Reading a nanobody interface on a bacterial acylphosphatase

How does a binder hold a surface that is part exposed strand, part charged helix? On this target, one strand offers backbone from Asp72 to Glu78, which a binder can pair with like a neighbouring strand. Beside it, a helix presents a basic residue, Arg63, and an acidic one, Asp56, with greasy Val55 and Leu59 close by. A good binder has to satisfy backbone, charge and oil together.

The target is an acylphosphatase from Alphaproteobacteria, and the binder is a nanobody. Every structure and every verdict on binding here is computed, not measured in a laboratory.

Target sequence: MPETAIHVYIEGRVQGVWFRGWTQKQAVKLGLSGWVRNLSDGRVEAVFAGEPAKVDTMLSLCRKGPPLARVDNITTSETDAPAGAGFETRPTT
Starting nanobody: QVQLVESGGGLVQAGGSLRLSCAASESISSLKHMGWFRQAPGPEREFVATIDADGVMTYYRNSVKGRFTISRDNAKNTVYLQMNNMKPEDTAVYYCAASTRSFLLYRYPYYYWGQGTQVTVSS

Residues are numbered sequentially along each chain, not by an antibody scheme. In the nanobody, positions 52 to 59 lie in CDR2 and 102 to 111 in CDR3. The starting design is the first current lead. Its Asp52 and Asp54 both form salt bridges with the target's Arg63, and its CDR2 pairs with the strand.

Any binding benefit from valine 56 to aspartate with leucine 104 to isoleucine? Val56 packs on the target's Asn73 and shares a backbone hydrogen bond with Ile74, while Leu104 packs on the target's Asp56. None is predicted; the pair is a serious liability, and the lead stays. The new aspartate does reach Arg63, and Ile104 gains a backbone hydrogen bond to the target's Asp56. Perhaps a third acid beside one arginine adds more repulsion than attraction.

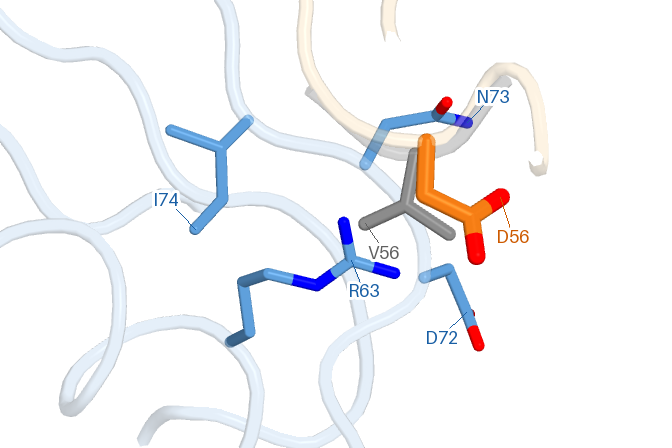
Valine 56 to aspartate, with the old side chain in gray, the new one in orange and target residues including Arg63, Asn73 and Ile74 in blue. In every panel, a dashed line is a polar contact in that particular model; the text goes by what most predictions agree on, which may be fewer bonds.

Are aspartate 54 to methionine and tyrosine 59 to phenylalanine tolerated without loss of affinity? Asp54 bridges Arg63, and Tyr59 packs on the target's Ile6, Thr76 and Ser77. No, some predicted affinity is lost, and the lead is unchanged. Met54 makes no lasting contact, and Phe59 no longer packs on Ser77. Methionine has no charge to offer Arg63, which may be part of the cost.

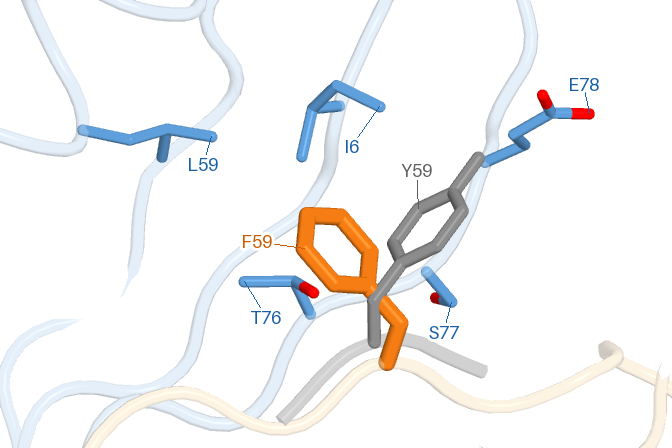
Tyrosine 59 to phenylalanine, near the target's Ile6, Thr76 and Ser77.

Tell me if this trial's four mutations compromise binding: aspartate 54 to glutamine, valine 56 to lysine, methionine 57 to asparagine and leucine 104 to lysine. Met57 packs on Leu59, Arg63 and Ile74; the other three have the contacts already described. Yes, predicted binding is badly compromised, and the lead stands. The model settles on no reliable pose, so there are no new contacts to read. A likely factor is charge: the set removes an acid and adds two bases, one of them close to Arg63.

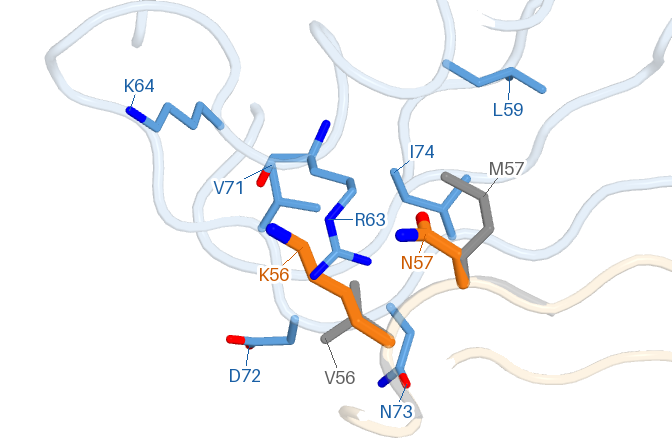
Methionine 57 to asparagine and valine 56 to lysine, laid onto the earlier pose near Leu59, Arg63, Asn73 and Ile74.

Good or bad for binding: aspartate 52 to asparagine, methionine 57 to isoleucine, leucine 104 to isoleucine and tyrosine 111 to lysine? Asp52 bridges Arg63, and Tyr111 has no lasting contact. Good, by prediction, and all four are carried into the new lead. Asn52 and Lys111 touch nothing steadily, Ile57 keeps Arg63 and Ile74, and Ile104 forms a backbone hydrogen bond to the target's Asp56. Val56 now also packs on Arg63, and Phe103 on Asp56. The mutations came together, so none can claim the gain, though Asp54 alone evidently suffices to bridge Arg63.

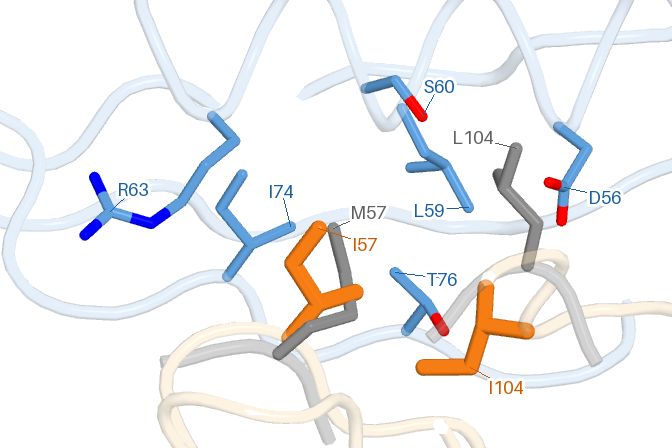
Methionine 57 to isoleucine and leucine 104 to isoleucine, near the target's Asp56, Leu59, Arg63 and Ile74.

Characterise the effect of valine 56 to leucine and phenylalanine 103 to arginine on binding to the target. Val56 packs on Arg63 and Asn73, and Phe103 on Asp56. Unfavourable: predicted binding suffers, and the lead holds. Leu56 keeps its backbone bond to Ile74 but loses Asn73, while Arg103 still packs on Asp56 without a salt bridge being modelled. Leucine's different shape may fit less well beside the strand.

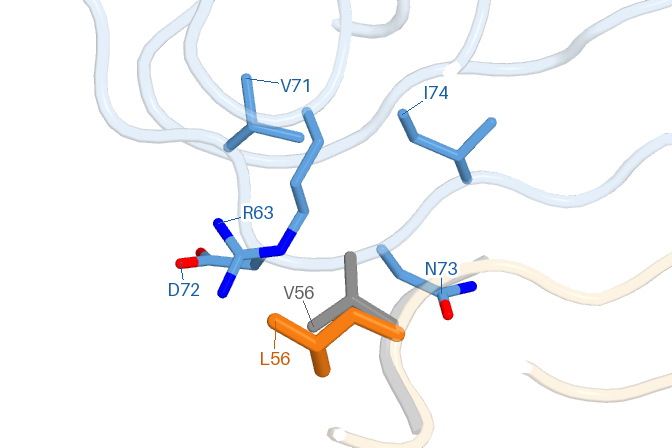
Valine 56 to leucine, near the target's Arg63, Asp72, Asn73 and Ile74.

Any binding benefit from glycine 55 to histidine and threonine 58 to serine? Gly55 touches nothing steadily; Thr58 shares backbone hydrogen bonds with Ile74 and Thr76. None is expected; the pair is a liability, and the lead remains. His55 only grazes Asn73. Ser58 keeps the backbone bonds and adds one from its side chain to the backbone of Ile74, and the binder's Arg107 picks up a salt bridge with Asp56. However, Phe103 and Ile104 both lose their contacts with Asp56, which may offset those gains.

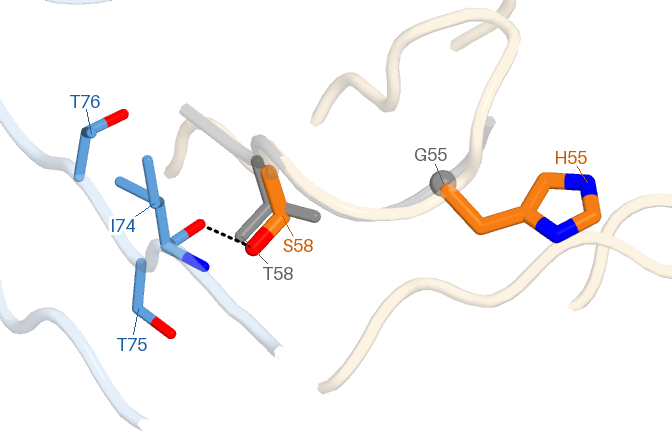
Threonine 58 to serine and glycine 55 to histidine, near the target's Ile74, Thr75 and Thr76.

Are threonine 58 to proline and phenylalanine 103 to valine tolerated without loss of affinity? Thr58 is backbone-bonded to the strand, and Phe103 packs on Asp56. No, the predicted loss is large, and the lead is kept. No dependable pose emerges. Proline lacks the backbone N–H that other residues have, so it is probably a poor choice where the backbone does the holding.

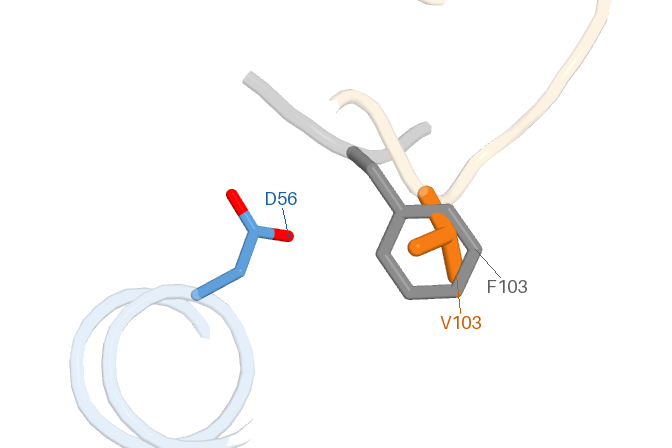
Phenylalanine 103 to valine, laid onto the earlier pose beside the target's Asp56.

Tell me if aspartate 54 to threonine, glycine 55 to proline, phenylalanine 103 to leucine and leucine 105 to serine compromise binding. Asp54 bridges Arg63, and Leu105 packs on Val55, Asp56 and Leu59 while its backbone bonds to Asp56. Yes, binding is predicted to fall sharply, so nothing is carried forward. The pose is unreliable. The set gives up a charge at 54 and an oily side chain at 105, either of which could hurt.

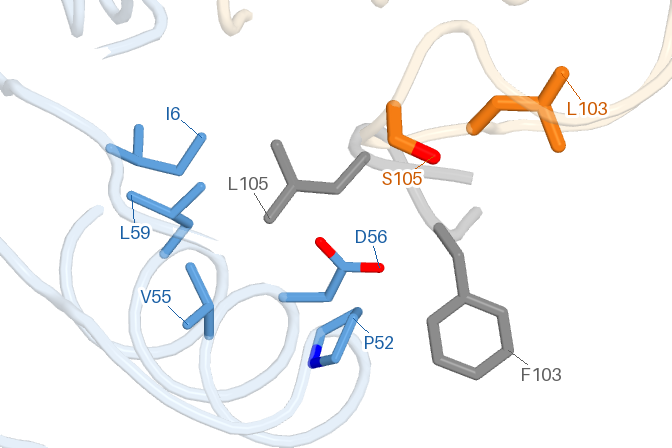
Leucine 105 to serine and phenylalanine 103 to leucine, near the target's Val55, Asp56 and Leu59.

Good or bad for binding: valine 56 to asparagine, tyrosine 59 to valine, isoleucine 104 to leucine and leucine 105 to alanine? In the lead, Tyr59 packs on Ile6, Thr76, Ser77 and Glu78, and Ile104 bonds through its backbone to Asp56. Bad, and heavily so by prediction; the lead survives. Again the model is unsure where the binder sits. Three of the four swaps shrink a side chain or make it more polar, so lost packing is a reasonable suspect.

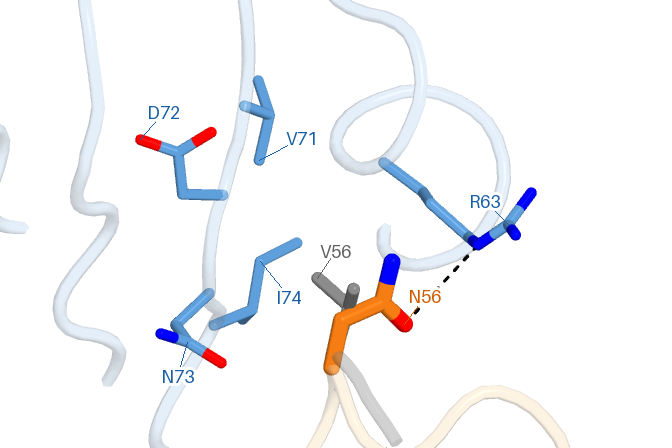
Valine 56 to asparagine, near the target's Arg63, Asn73 and Ile74.

Characterise the effect of valine 56 to lysine, tyrosine 59 to aspartate, leucine 105 to valine and tyrosine 106 to arginine on binding to the target. The first three replace residues that pack on the target; Tyr106 has no steady contact. Strongly unfavourable in the prediction, and the lead is untouched. No trustworthy pose results. Lys56 would place a positive charge near Arg63, and Asp59 a negative one near Glu78, so repulsion is plausible at both.

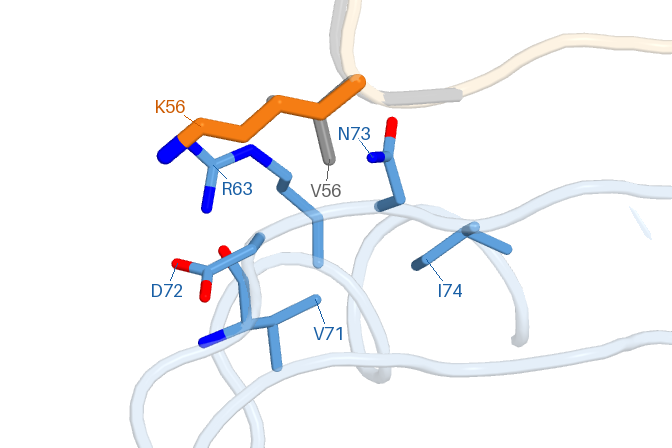
Valine 56 to lysine, laid onto the earlier pose near the target's Arg63, Asn73 and Ile74.

Any binding benefit from valine 56 to leucine, serine 102 to asparagine, phenylalanine 103 to leucine and leucine 105 to methionine? Ser102 only brushes Asp56; the others pack as before. No, a predicted liability, and the lead stays put. Met105 reaches Thr4 and Ile6 while keeping Val55, Leu59 and its backbone bond. Elsewhere contact thins: Leu56 loses Asn73, Asn102 loses its touch, Leu103 hardly meets Asp56, and Tyr59 leaves Ile6. Those losses may outweigh what methionine gains.

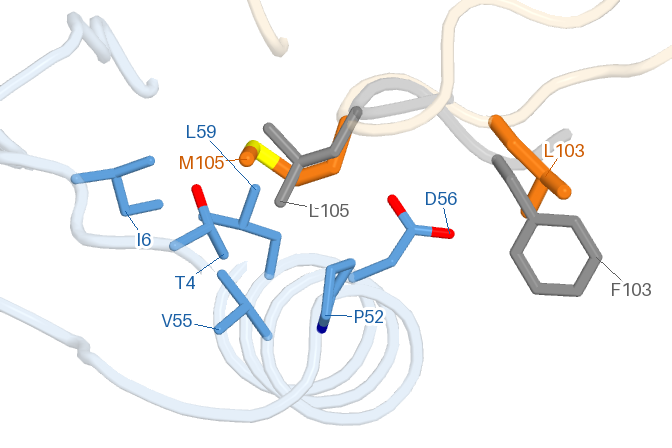
Leucine 105 to methionine and phenylalanine 103 to leucine, near the target's Thr4, Ile6, Val55 and Leu59.

Are valine 56 to isoleucine and phenylalanine 103 to lysine tolerated without loss of affinity? Val56 packs on Arg63 and Asn73, and Phe103 on Asp56. Yes, with predicted affinity about unchanged, so the lead is not replaced. Ile56 keeps Val56's contacts and adds Asp72, while Lys103 has only slight contact with Asp56. Isoleucine is close to valine in shape and oiliness, which probably helps it fit.

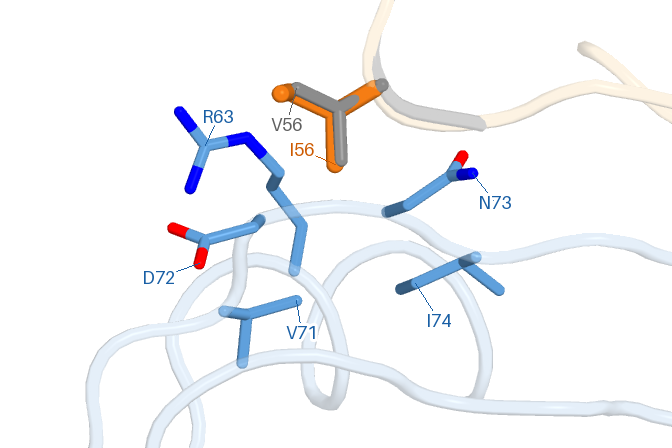
Valine 56 to isoleucine, near the target's Arg63, Asp72, Asn73 and Ile74.

Tell me if isoleucine 57 to phenylalanine and arginine 107 to phenylalanine compromise binding. Ile57 packs on Arg63 and Ile74; Arg107 has no steady partner. Yes, predicted binding drops severely, and the lead remains. Phe57 adds Leu59 and Phe107 packs on Pro52, yet Phe103 loses Asp56. The contacts don't account for so large a fall.

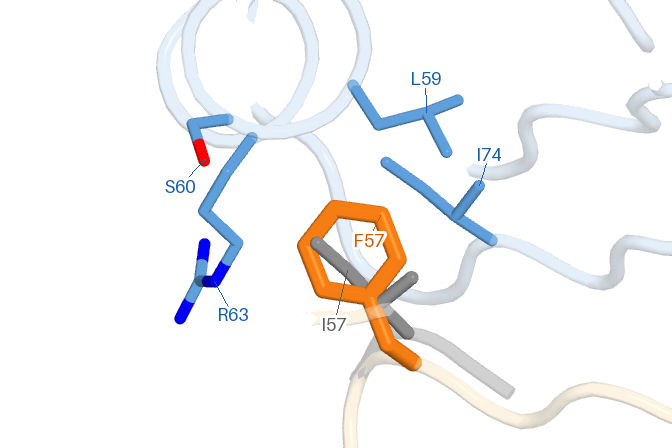
Isoleucine 57 to phenylalanine, near the target's Leu59, Arg63 and Ile74.

Good or bad for binding: valine 56 to histidine, isoleucine 57 to tryptophan, serine 102 to asparagine and leucine 105 to tyrosine? All four positions touch the target in the lead, Ser102 only lightly. Bad, with a large predicted loss, and no change to the lead. The pose can't be trusted. Three of the replacements are bulky rings, which may simply be too large for the space available.

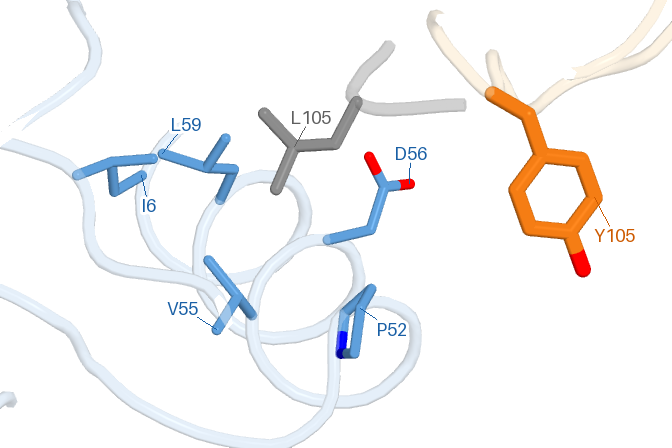
Leucine 105 to tyrosine, laid onto the earlier pose near the target's Val55, Asp56 and Leu59.

Characterise the effect of isoleucine 57 to valine and threonine 58 to serine on binding to the target. Ile57 packs on Arg63 and Ile74, and Thr58 holds the strand by its backbone. Very unfavourable, by prediction, and the lead is retained. Strikingly, Val57 and Ser58 keep all those contacts, and the binder's Asn62 even gains a hydrogen bond to the backbone of Glu78. The contacts leave this result unexplained.

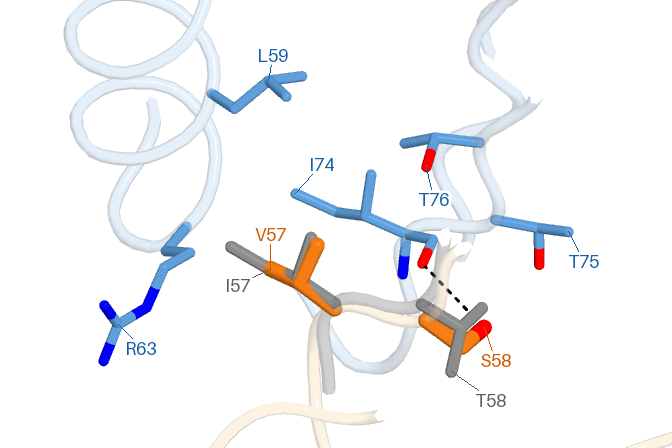
Threonine 58 to serine and isoleucine 57 to valine, near the target's Arg63, Ile74 and Thr76.

Any binding benefit from threonine 58 to methionine and phenylalanine 103 to tyrosine? Thr58 is bonded to Ile74 and Thr76, and Phe103 packs on Asp56. None; a heavy liability is predicted, and the lead persists. With no firm pose, the cause stays open, though methionine's longer, oilier side chain may not suit this spot.

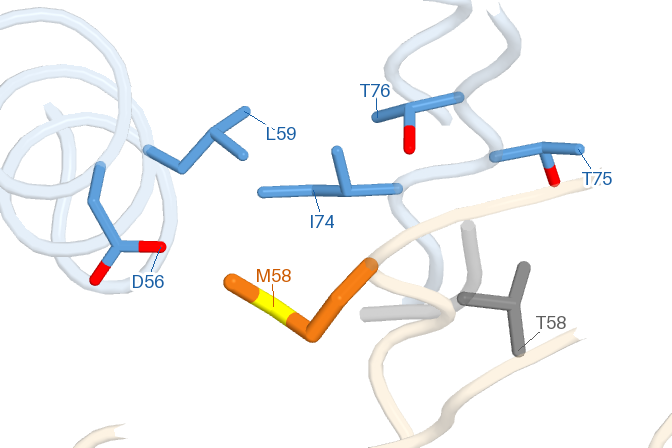
Threonine 58 to methionine, laid onto the earlier pose near the target's Ile74, Thr75 and Thr76.

Are leucine 105 to valine and tyrosine 106 to proline tolerated without loss of affinity? Leu105 packs on Val55, Asp56 and Leu59 and bonds through its backbone to Asp56; Tyr106 has no steady contact. Yes, and predicted affinity even improves, so both enter the new lead. Val105 keeps the backbone bond and packs on Ile6 instead, while Pro106 touches nothing. Arg107 now forms a salt bridge with Asp56, a likely contributor, and Asn62 bonds to the backbone of Glu78. The two mutations can't be separated.

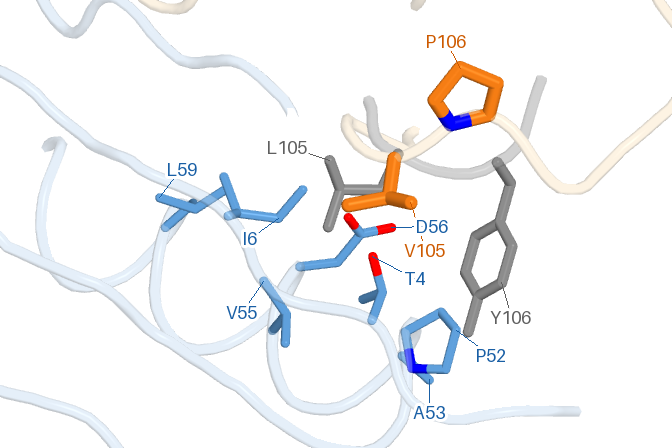
Leucine 105 to valine and tyrosine 106 to proline, near the target's Ile6, Val55, Asp56 and Leu59.

Tell me if valine 56 to isoleucine and tyrosine 110 to phenylalanine compromise binding. Val56 packs on Arg63 and Asn73; Tyr110 has no lasting contact. No, predicted binding is essentially intact, but with no gain the lead stays. Ile56 again adds Asp72, Phe110 touches nothing, and Arg107 loses its packing on Pro52. Valine and isoleucine look nearly interchangeable here.

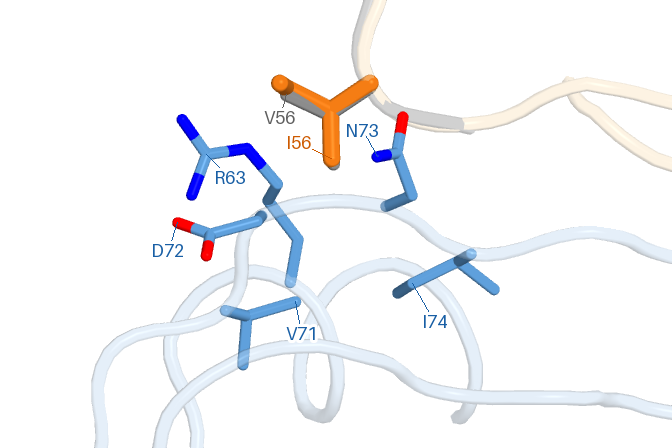
Valine 56 to isoleucine, near the target's Arg63, Asp72, Asn73 and Ile74.

The best design overall is therefore the lead formed by valine 105 and proline 106, on top of asparagine 52, isoleucine 57, isoleucine 104 and lysine 111. It is predicted to bind far better than the starting nanobody.

Final nanobody: QVQLVESGGGLVQAGGSLRLSCAASESISSLKHMGWFRQAPGPEREFVATINADGVITYYRNSVKGRFTISRDNAKNTVYLQMNNMKPEDTAVYYCAASTRSFIVPRYPYKYWGQGTQVTVSS

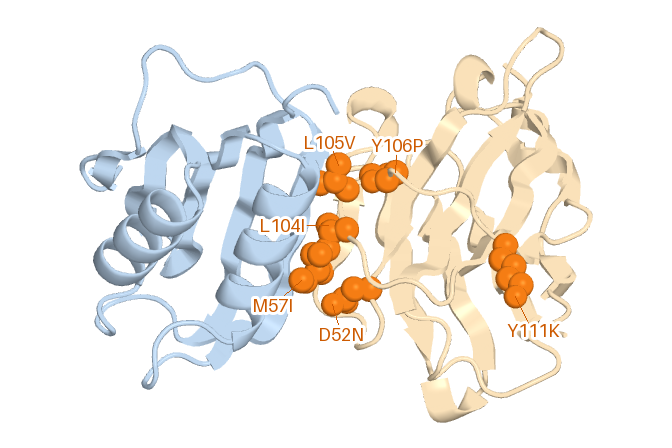
The whole final complex, with the target in pale blue, the binder in pale orange and the side chains that differ from the start as orange spheres.

What does this target want from a binder? The predictions favor a CDR2 that pairs with the strand, with Val56, Thr58 and Tyr60 bonded by their backbones to Ile74 and Thr76. Position 56 wants a compact, branched, oily side chain: valine or isoleucine. Leucine there came with losses, and charged or polar residues with larger ones. Position 57 is best as isoleucine so far; asparagine, the large rings and even valine all sat in failing sets. Keep threonine at 58, since serine, proline and methionine all accompanied losses, and tyrosine at 59, a broad aromatic that packs on Ile6, Thr76 and Ser77.

For charge, one acid at 54 facing Arg63 appears to be enough, and every set that removed it did worse. On the other side, Arg107 suits the acidic Asp56. In CDR3, Ile104 and Val105 bond to Asp56 through their backbones and offer modest oily side chains to Leu59 and Ile6. Valine at 105 failed in one set and succeeded beside Pro106, so its value depends on its company. Position 103 is less clear: phenylalanine stays, and lysine was neutral alongside isoleucine 56.

What to avoid is extra positive charge near Arg63, proline within the strand-pairing stretch, and bulky rings at 57 or 105. Because most mutations were tried in groups, these are leanings rather than rules, and only experiment can say whether the final design binds.